# Tuning a minibinder against the cellobiose-specific IIB component

The target is the PTS system cellobiose-specific IIB component from the Terrabacteria group.

Target sequence: MKIMLVCNAGVSTSIVVKKMQDFAAKQNIEATIEAVPTADAINRTADWDVILLGPQVAFYLDRYKEAVNNQKPVAAINTRDYGMANGEAILNIAIKLIENFGK

Starting binder: GEFDFSLANSDSEIVRLAYIKGKDILEDYEESEDEEARKYIAKVLLENSRIFLDESDDAERKEIKKFMRALEEAFEKKDDEDAAEEFLELIR

Predicted structure:
Amino acid sequence: MKIMLVCNAGVSTSIVVKKMQDFAAKQNIEATIEAVPTADAINRTADWDVILLGPQVAFYLDRYKEAVNNQKPVAAINTRDYGMANGEAILNIAIKLIENFGK
Amino acid sequence: GEFDFSLANSDSEIVRLAYIKGKDILEDYEESEDEEARKYIAKVLLENSRIFLDESDDAERKEIKKFMRALEEAFEKKDDEDAAEEFLELIR
């Protein structure tokens, strides 16, 4: 599965992505996870199975839902999971969103 | 105010993460040109700060509060009085 994490690039974003990748590897889950800045992300949604917004860019949630034309799940990451770099919680949310999409 | 670089090198992982995360959110706050988006980012920064204070012991909270005092100055520069006041209450 391919997960886009929308947020501005930075050290804290790299920590979140690494924690998600570590958990996916531990669970033997094939996942591609990439952090994409807001300037680029809105135009690159077609390549991804799920779009997750960092909390500080979640103000734009409706714009991303419109951009994907309801063809894939879009959700905001809560501040606790993102702040504490809880890669397990974030990856599990992404999996659940993909599994439940279209129901 | 300026971030205290020594916090990035703290022995505490939670203090280091609080500094790194807070700095990244503050940069997004300061660079935002949309007032409504900026106020939303301020709310996220306050929530993030509260979470780290709740997860910390007394010594860690003392270090985190040093860093957080610089955040209050950023709210004042943008004339965000409500966020500045809430933030001061967190660090008292």

All structures and binding outcomes here are computed predictions, and none has been measured in the laboratory.

## Helix 2 and its partners in helix 1

Following K21->H/V44->T, how does the binder compare with the template, meaning the best design so far?

Result: It is predicted to bind comparably, so the starting design remains the template. Binder H21 still lies against target S12, Y82 and G83, but trades a hydrogen bond to the Y82 backbone for one to S12. In helix 2, T44 is close to valine in shape and keeps touching target P55 and Q56.

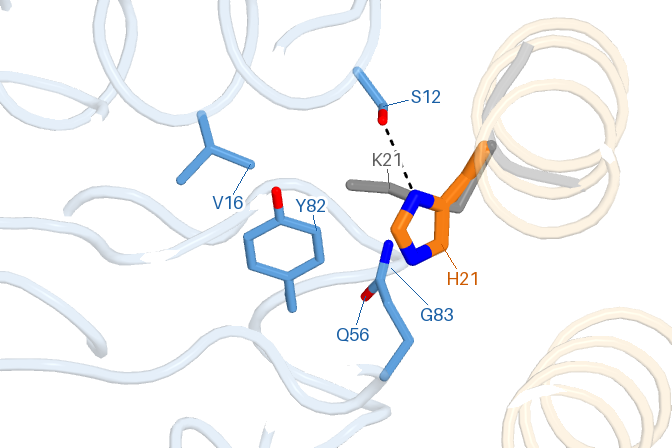
K21->H near target S12, Y82 and G83, with the old side chain gray, the new one orange and target residues blue. Throughout, dashed lines are the polar contacts of just the one model drawn; some don't hold up in repeat predictions, and the text doesn't count them.

If N48->M/R92->Q were the only difference from the template, would binding remain the same?

Result: No, predicted binding increases, and both changes are kept. In helix 2, N48 only grazes target T79 and G83, whereas M48 settles against them. A flexible, nonpolar chain plausibly fills the space beside the glycine. Binder position 92 makes no lasting contact either way, so M48 is the likelier cause, though it is not tested alone.

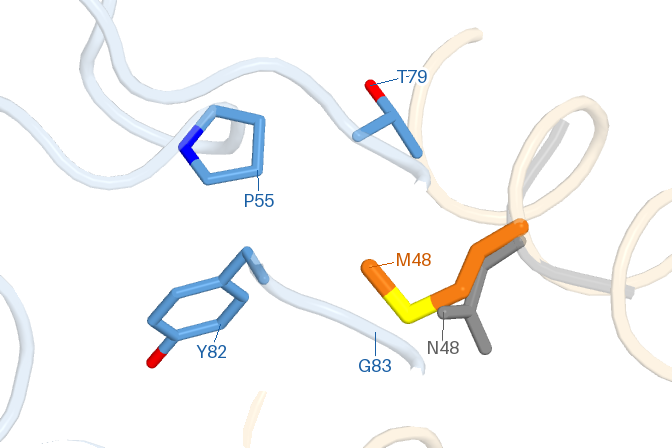
N48->M beside target P55, T79, Y82 and G83.

I only have budget for mutants that improve binding. Does S32->E/A37->R qualify?

Result: It qualifies; modelled binding goes up, and this becomes the template. Binder loop residue 32 now brushes target F59, while R37 in helix 2 keeps alanine's contact with that ring. Binder I41 also reaches the ring, and binder Y40 gains a hydrogen bond to the target P55 backbone. Fuller coverage of F59 may outweigh placing R37 near the like-charged target R63.

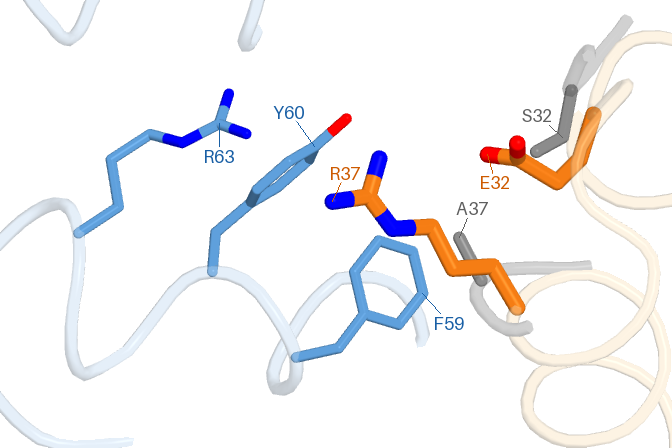
S32->E/A37->R with target F59, Y60 and R63.

Could you tell me whether R37->Y/I51->L binds more tightly or more loosely than the template?

Result: Far more loosely, by prediction, and the template stays. The changes sit toward opposite ends of helix 2, where R37 meets target F59 and I51 meets target T79, R80 and M84. The mutant cannot be placed reliably on the target, so no contacts explain the loss.

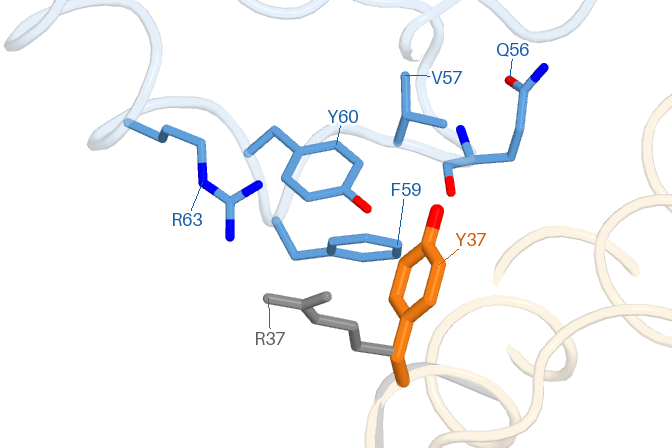
R37->Y laid onto the template's pose, near target F59, Y60 and R63.

Is D24->T/M48->F positive, negative or null for affinity?

Result: Strongly negative in the prediction, so neither change is kept. In helix 1, D24 hydrogen-bonds to the backbone of target V11 and S12 and to the S12 side chain. These residues begin a helix, where exposed amide groups typically welcome a carboxylate. T24 merely rests against S12. Binder F48 retains contact with target T79 and G83, which points to the lost aspartate, although the ring's bulk may also matter.

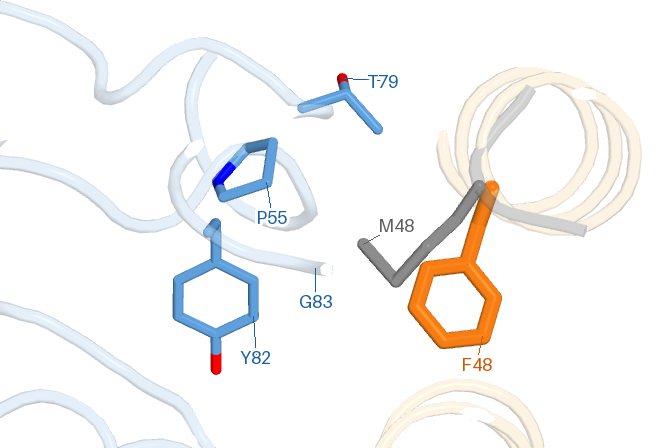
M48->F beside target P55, T79, Y82 and G83.

Following D24->K/I51->P/F52->Y, how does binding compare with the template's?

Result: It is predicted to be far worse, and the template stands. Binder K24 reverses the charge and gives up the bonds to target V11 and S12, touching target N8 instead. Binder P51 loses target T79, and proline may distort helix 2. Next to it, Y52 adds a hydrogen bond to the target G83 backbone, which does not rescue the combination.

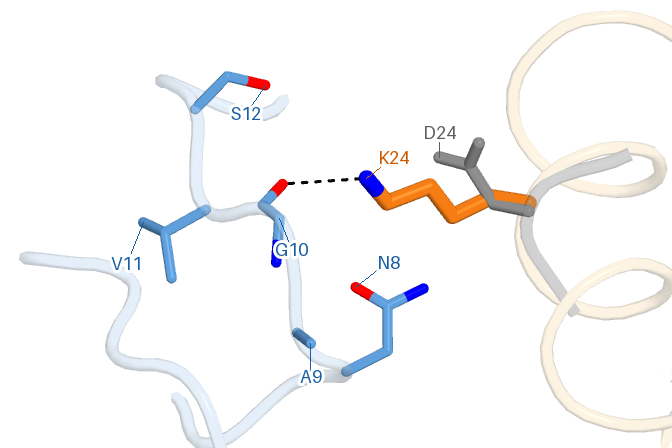
D24->K beside the target stretch from N8 to S12.

If L17->K/D28->W/I41->F were the only difference, would binding remain the same?

Result: No, computed binding falls sharply, and the mutant is dropped. In the template, L17 lies against target I15 and M84, D28 hydrogen-bonds to target N8, and I41 touches target F59. A charge in a greasy patch or crowding by two large rings could hurt, but with no trustworthy model of the complex these remain guesses.

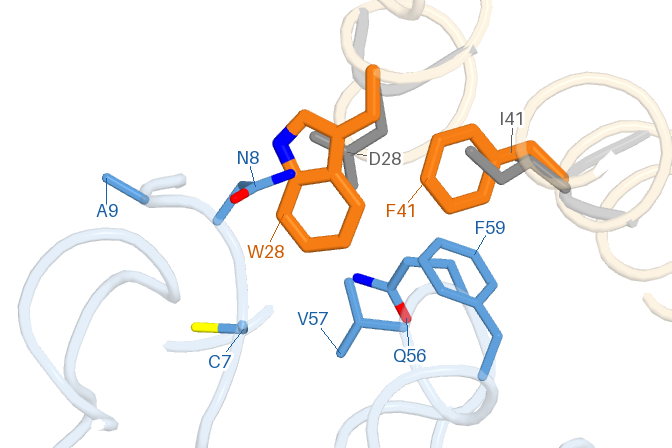
D28->W/I41->F laid onto the template's pose, near target N8, Q56 and F59.

With room only for improvements, does Y40->I/M48->S qualify?

Result: It doesn't; predicted binding goes down. Binder I40 still touches target F59 but loses tyrosine's contact with target A58 and its hydrogen bond to the P55 backbone. The short S48 scarcely reaches target T79 and G83, much like the original asparagine. Either loss could loosen helix 2's hold, and the template stays.

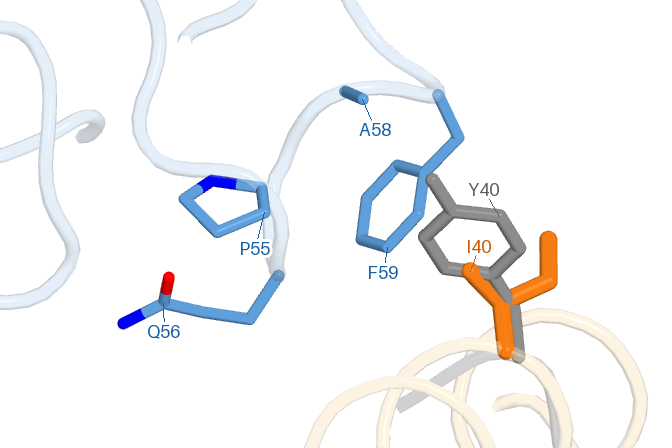
Y40->I with target P55, Q56, A58 and F59.

Would you tell me whether I41->L/I51->N binds more tightly or more loosely?

Result: Neither; it is expected to bind about as well, and the template is unchanged. Binder residue 41 shifts from target F59 to Q56, while polar N51 keeps target R80 but lets go of T79 and M84. Binder D24 loses its backbone bonds to target V11 and S12, but both it and R37 gain hydrogen bonds to target Q56, which may compensate.

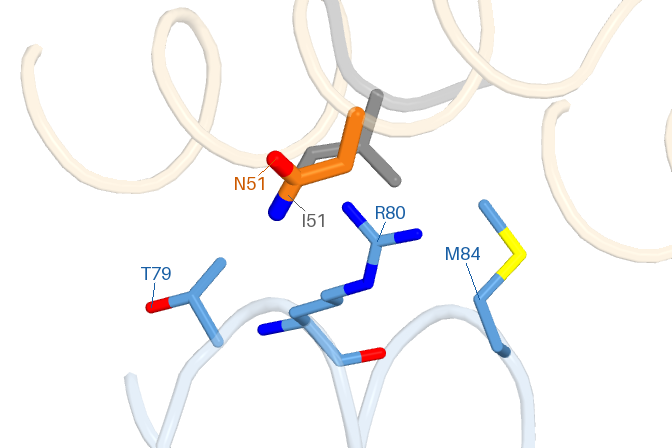
I51->N beside target T79, R80 and M84.

How does I20->Y/D24->H/R37->F rate for affinity: positive, negative or null?

Result: Very negative, as modelled, and nothing is carried forward. Rings replace binder I20, which fits against target V11, S12 and I15, the hydrogen-bonding D24, and R37 beside target F59. No dependable binding arrangement emerges. Losing the aspartate again is a reasonable suspect, but its share is unknown.

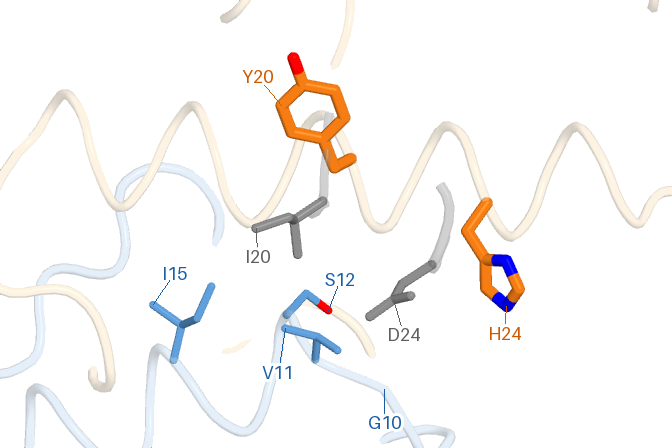
I20->Y/D24->H laid onto the template's pose, near target G10, V11, S12 and I15.

## Around target G83 and F59

Following K21->N/Y40->H/E86->K, how does the binder compare with the template?

Result: It is predicted to bind better, and all three changes join the template. Binder K21 bonds to the backbone of target S12 and Y82; the shorter N21 bonds to that of G83 instead. Binder H40, a polar ring like tyrosine, preserves the bond to the target P55 backbone and contact with F59, while exchanging A58 for Q56. Position 86 in binder helix 4 has no stable contact. These swaps do not clearly explain the gain or single out one change.

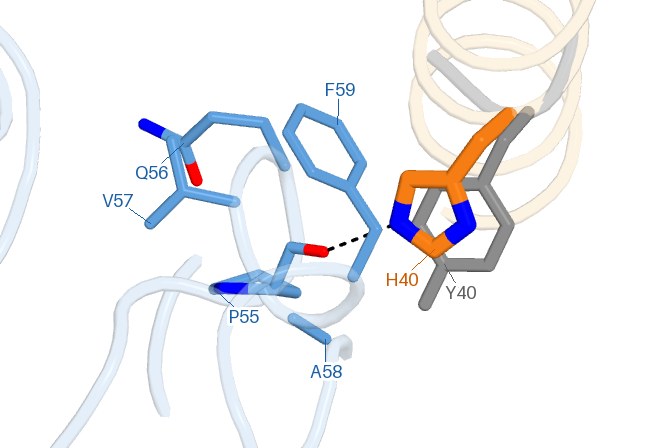
Y40->H beside the target stretch from P55 to F59.

If N21->Q/R37->I were the only difference, would binding hold steady?

Result: No, predicted binding drops greatly, so the template stays. The binder sits differently: residue 21 leaves target G83 for N78 and T79, and residue 37 leaves target F59 and Y60 for I15. The template's R37 hydrogen-bonds to Y60, which an isoleucine side chain cannot do, and glutamine may be too long to copy asparagine's bond. Length alone is an unlikely cause, since lysine is tolerated at position 21.

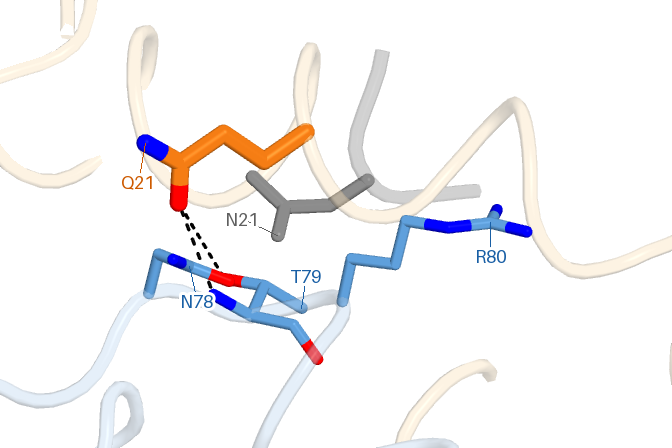
N21->Q near target N78, T79 and R80, with the old binder laid onto the mutant's pose.

## The rim of the interface and beyond

If I can only afford improvements, does D54->E/M68->I qualify?

Result: It qualifies; computed binding goes up, giving a new template. In helix 2, D54 has no persistent target contact, but E54 forms a salt bridge with target R80, alongside binder E55. The extra methylene probably supplies the reach. Position 68 in helix 3 stays off the target, though an effect through the binder's fold is possible.

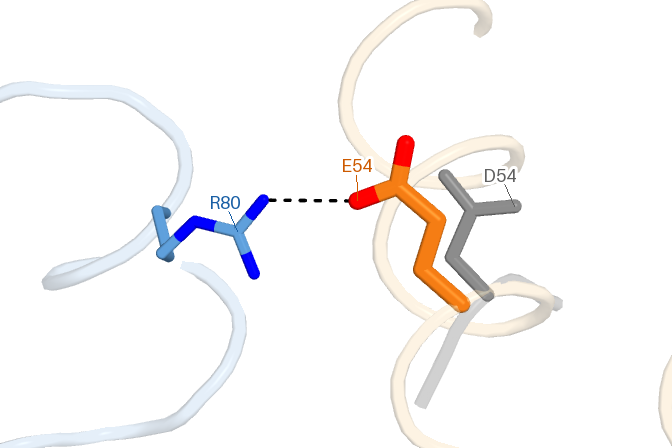
D54->E with target R80.

Could you say whether L26->M/E30->L/A70->G binds more tightly or more loosely?

Result: Neither; predicted binding is about the same, and the changes are left out. Binder positions 26 and 30 in helix 1 and 70 in helix 3 have no lasting target contact before or after, which fits the flat outcome.

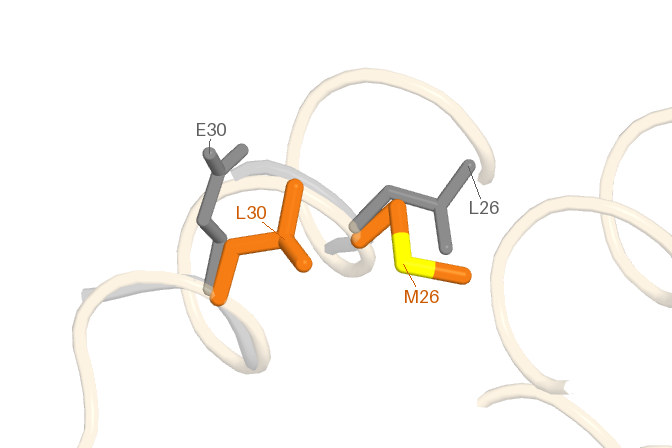
L26->M/E30->L, with no target residue near enough to draw.

Would you rate I25->D/D28->M positive, negative or null for affinity?

Result: Null, according to the prediction, so the template stays. In helix 1, I25 only skims target Q56, whereas D25 hydrogen-bonds to it. Binder M28 gives up aspartate's hydrogen bond to target N8 but lies against N8 and Q56. The polar contact gained may offset the one lost.

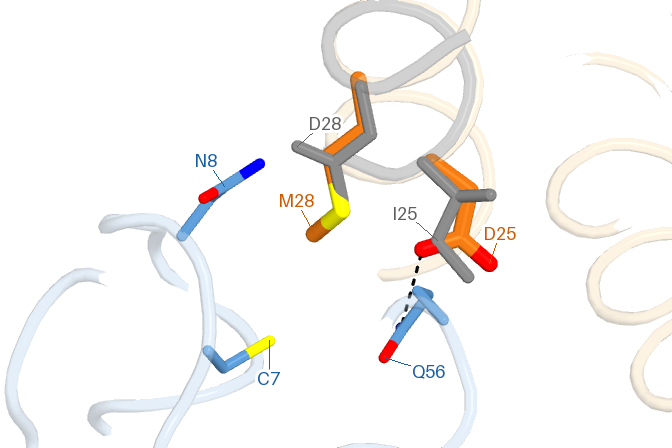
I25->D/D28->M beside target C7, N8 and Q56.

Following E54->R/E55->R, how does binding compare with the template's?

Result: It is predicted to be worse, and the glutamates stay. Both salt bridges to target R80 disappear. Binder R54 finds no steady partner, while R55 still touches target M84 but brings positive charge close to R80. Replacing attraction with repulsion is the likely cause.

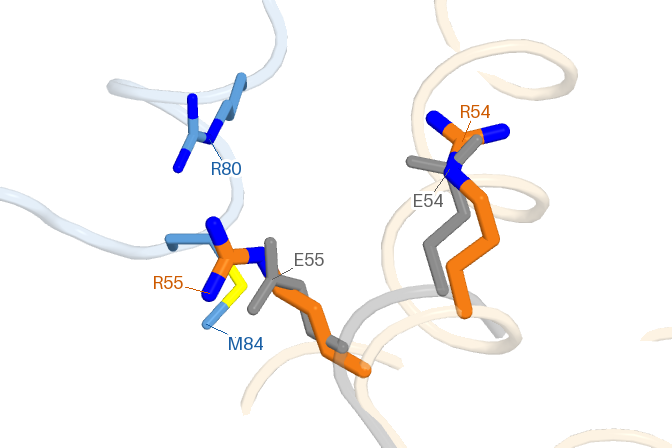
E54->R/E55->R with target R80 and M84.

If F52->Y/E72->A were the only difference, would binding remain the same?

Result: Yes, modelled binding is about level, and the template is retained. Binder Y52 keeps the ring against target G83 and M84 and adds a hydrogen bond to the G83 backbone, perhaps only repaying the cost of taking its hydroxyl out of water. Position 72 in helix 3 does not engage the target. This suggests that D24->K or I51->P, rather than the tyrosine, drives the loss in the earlier triple mutant.

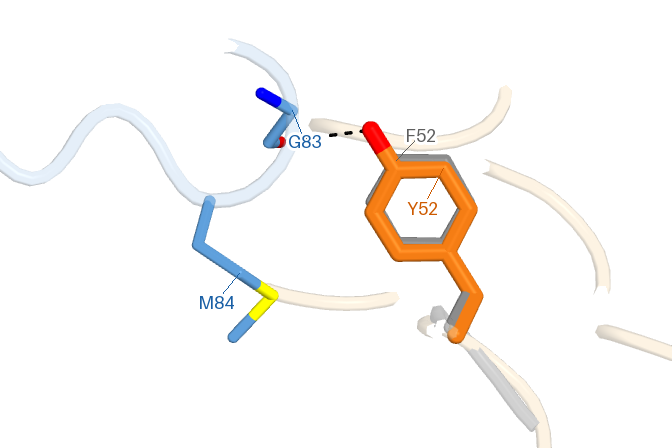
F52->Y beside target G83 and M84.

## The whole interface

The best design carries K21->N/S32->E/A37->R/Y40->H/N48->M/D54->E/M68->I/E86->K/R92->Q. It is predicted to bind far better than the start, with a confidently modelled interface.

Final binder: GEFDFSLANSDSEIVRLAYINGKDILEDYEEEEDEERRKHIAKVLLEMSRIFLEESDDAERKEIKKFIRALEEAFEKKDDEDAAEKFLELIQ

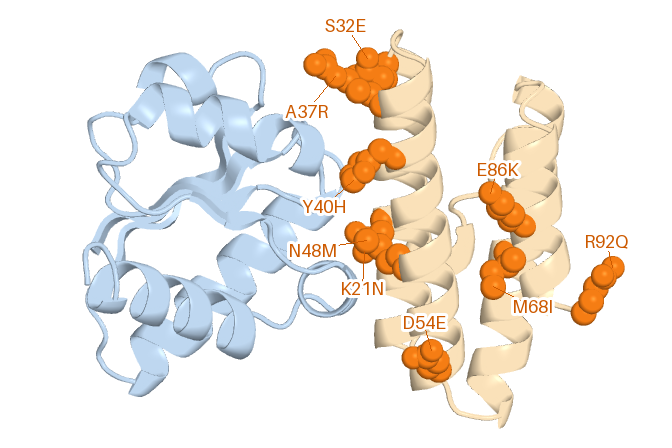
The final complex, with the target pale blue, the binder pale orange and side chains that differ from the start as orange spheres.

In binder helix 1, the predictions favor aspartate at 24, facing target V11 and S12. Every mutant replacing it fares far worse, although each carries other changes. The best design supports it with nonpolar L17 and I20 against target I15, and a short amide at 21 bonding to the target G83 backbone.

In helix 2, they favor arginine at 37 and a hydrogen-bonding ring at 40 around target P55, F59 and Y60. Further along, they favor methionine at 48 against target T79 and G83, an aromatic ring at 52 against target M84, and glutamates at 54 and 55 for target R80.

Changes to avoid, judging from the combinations predicted to bind worse, include positive charge facing target R80, lysine at binder position 17, proline within helix 2, a small side chain at 48, and new bulky rings at 20, 28, 37 or 41.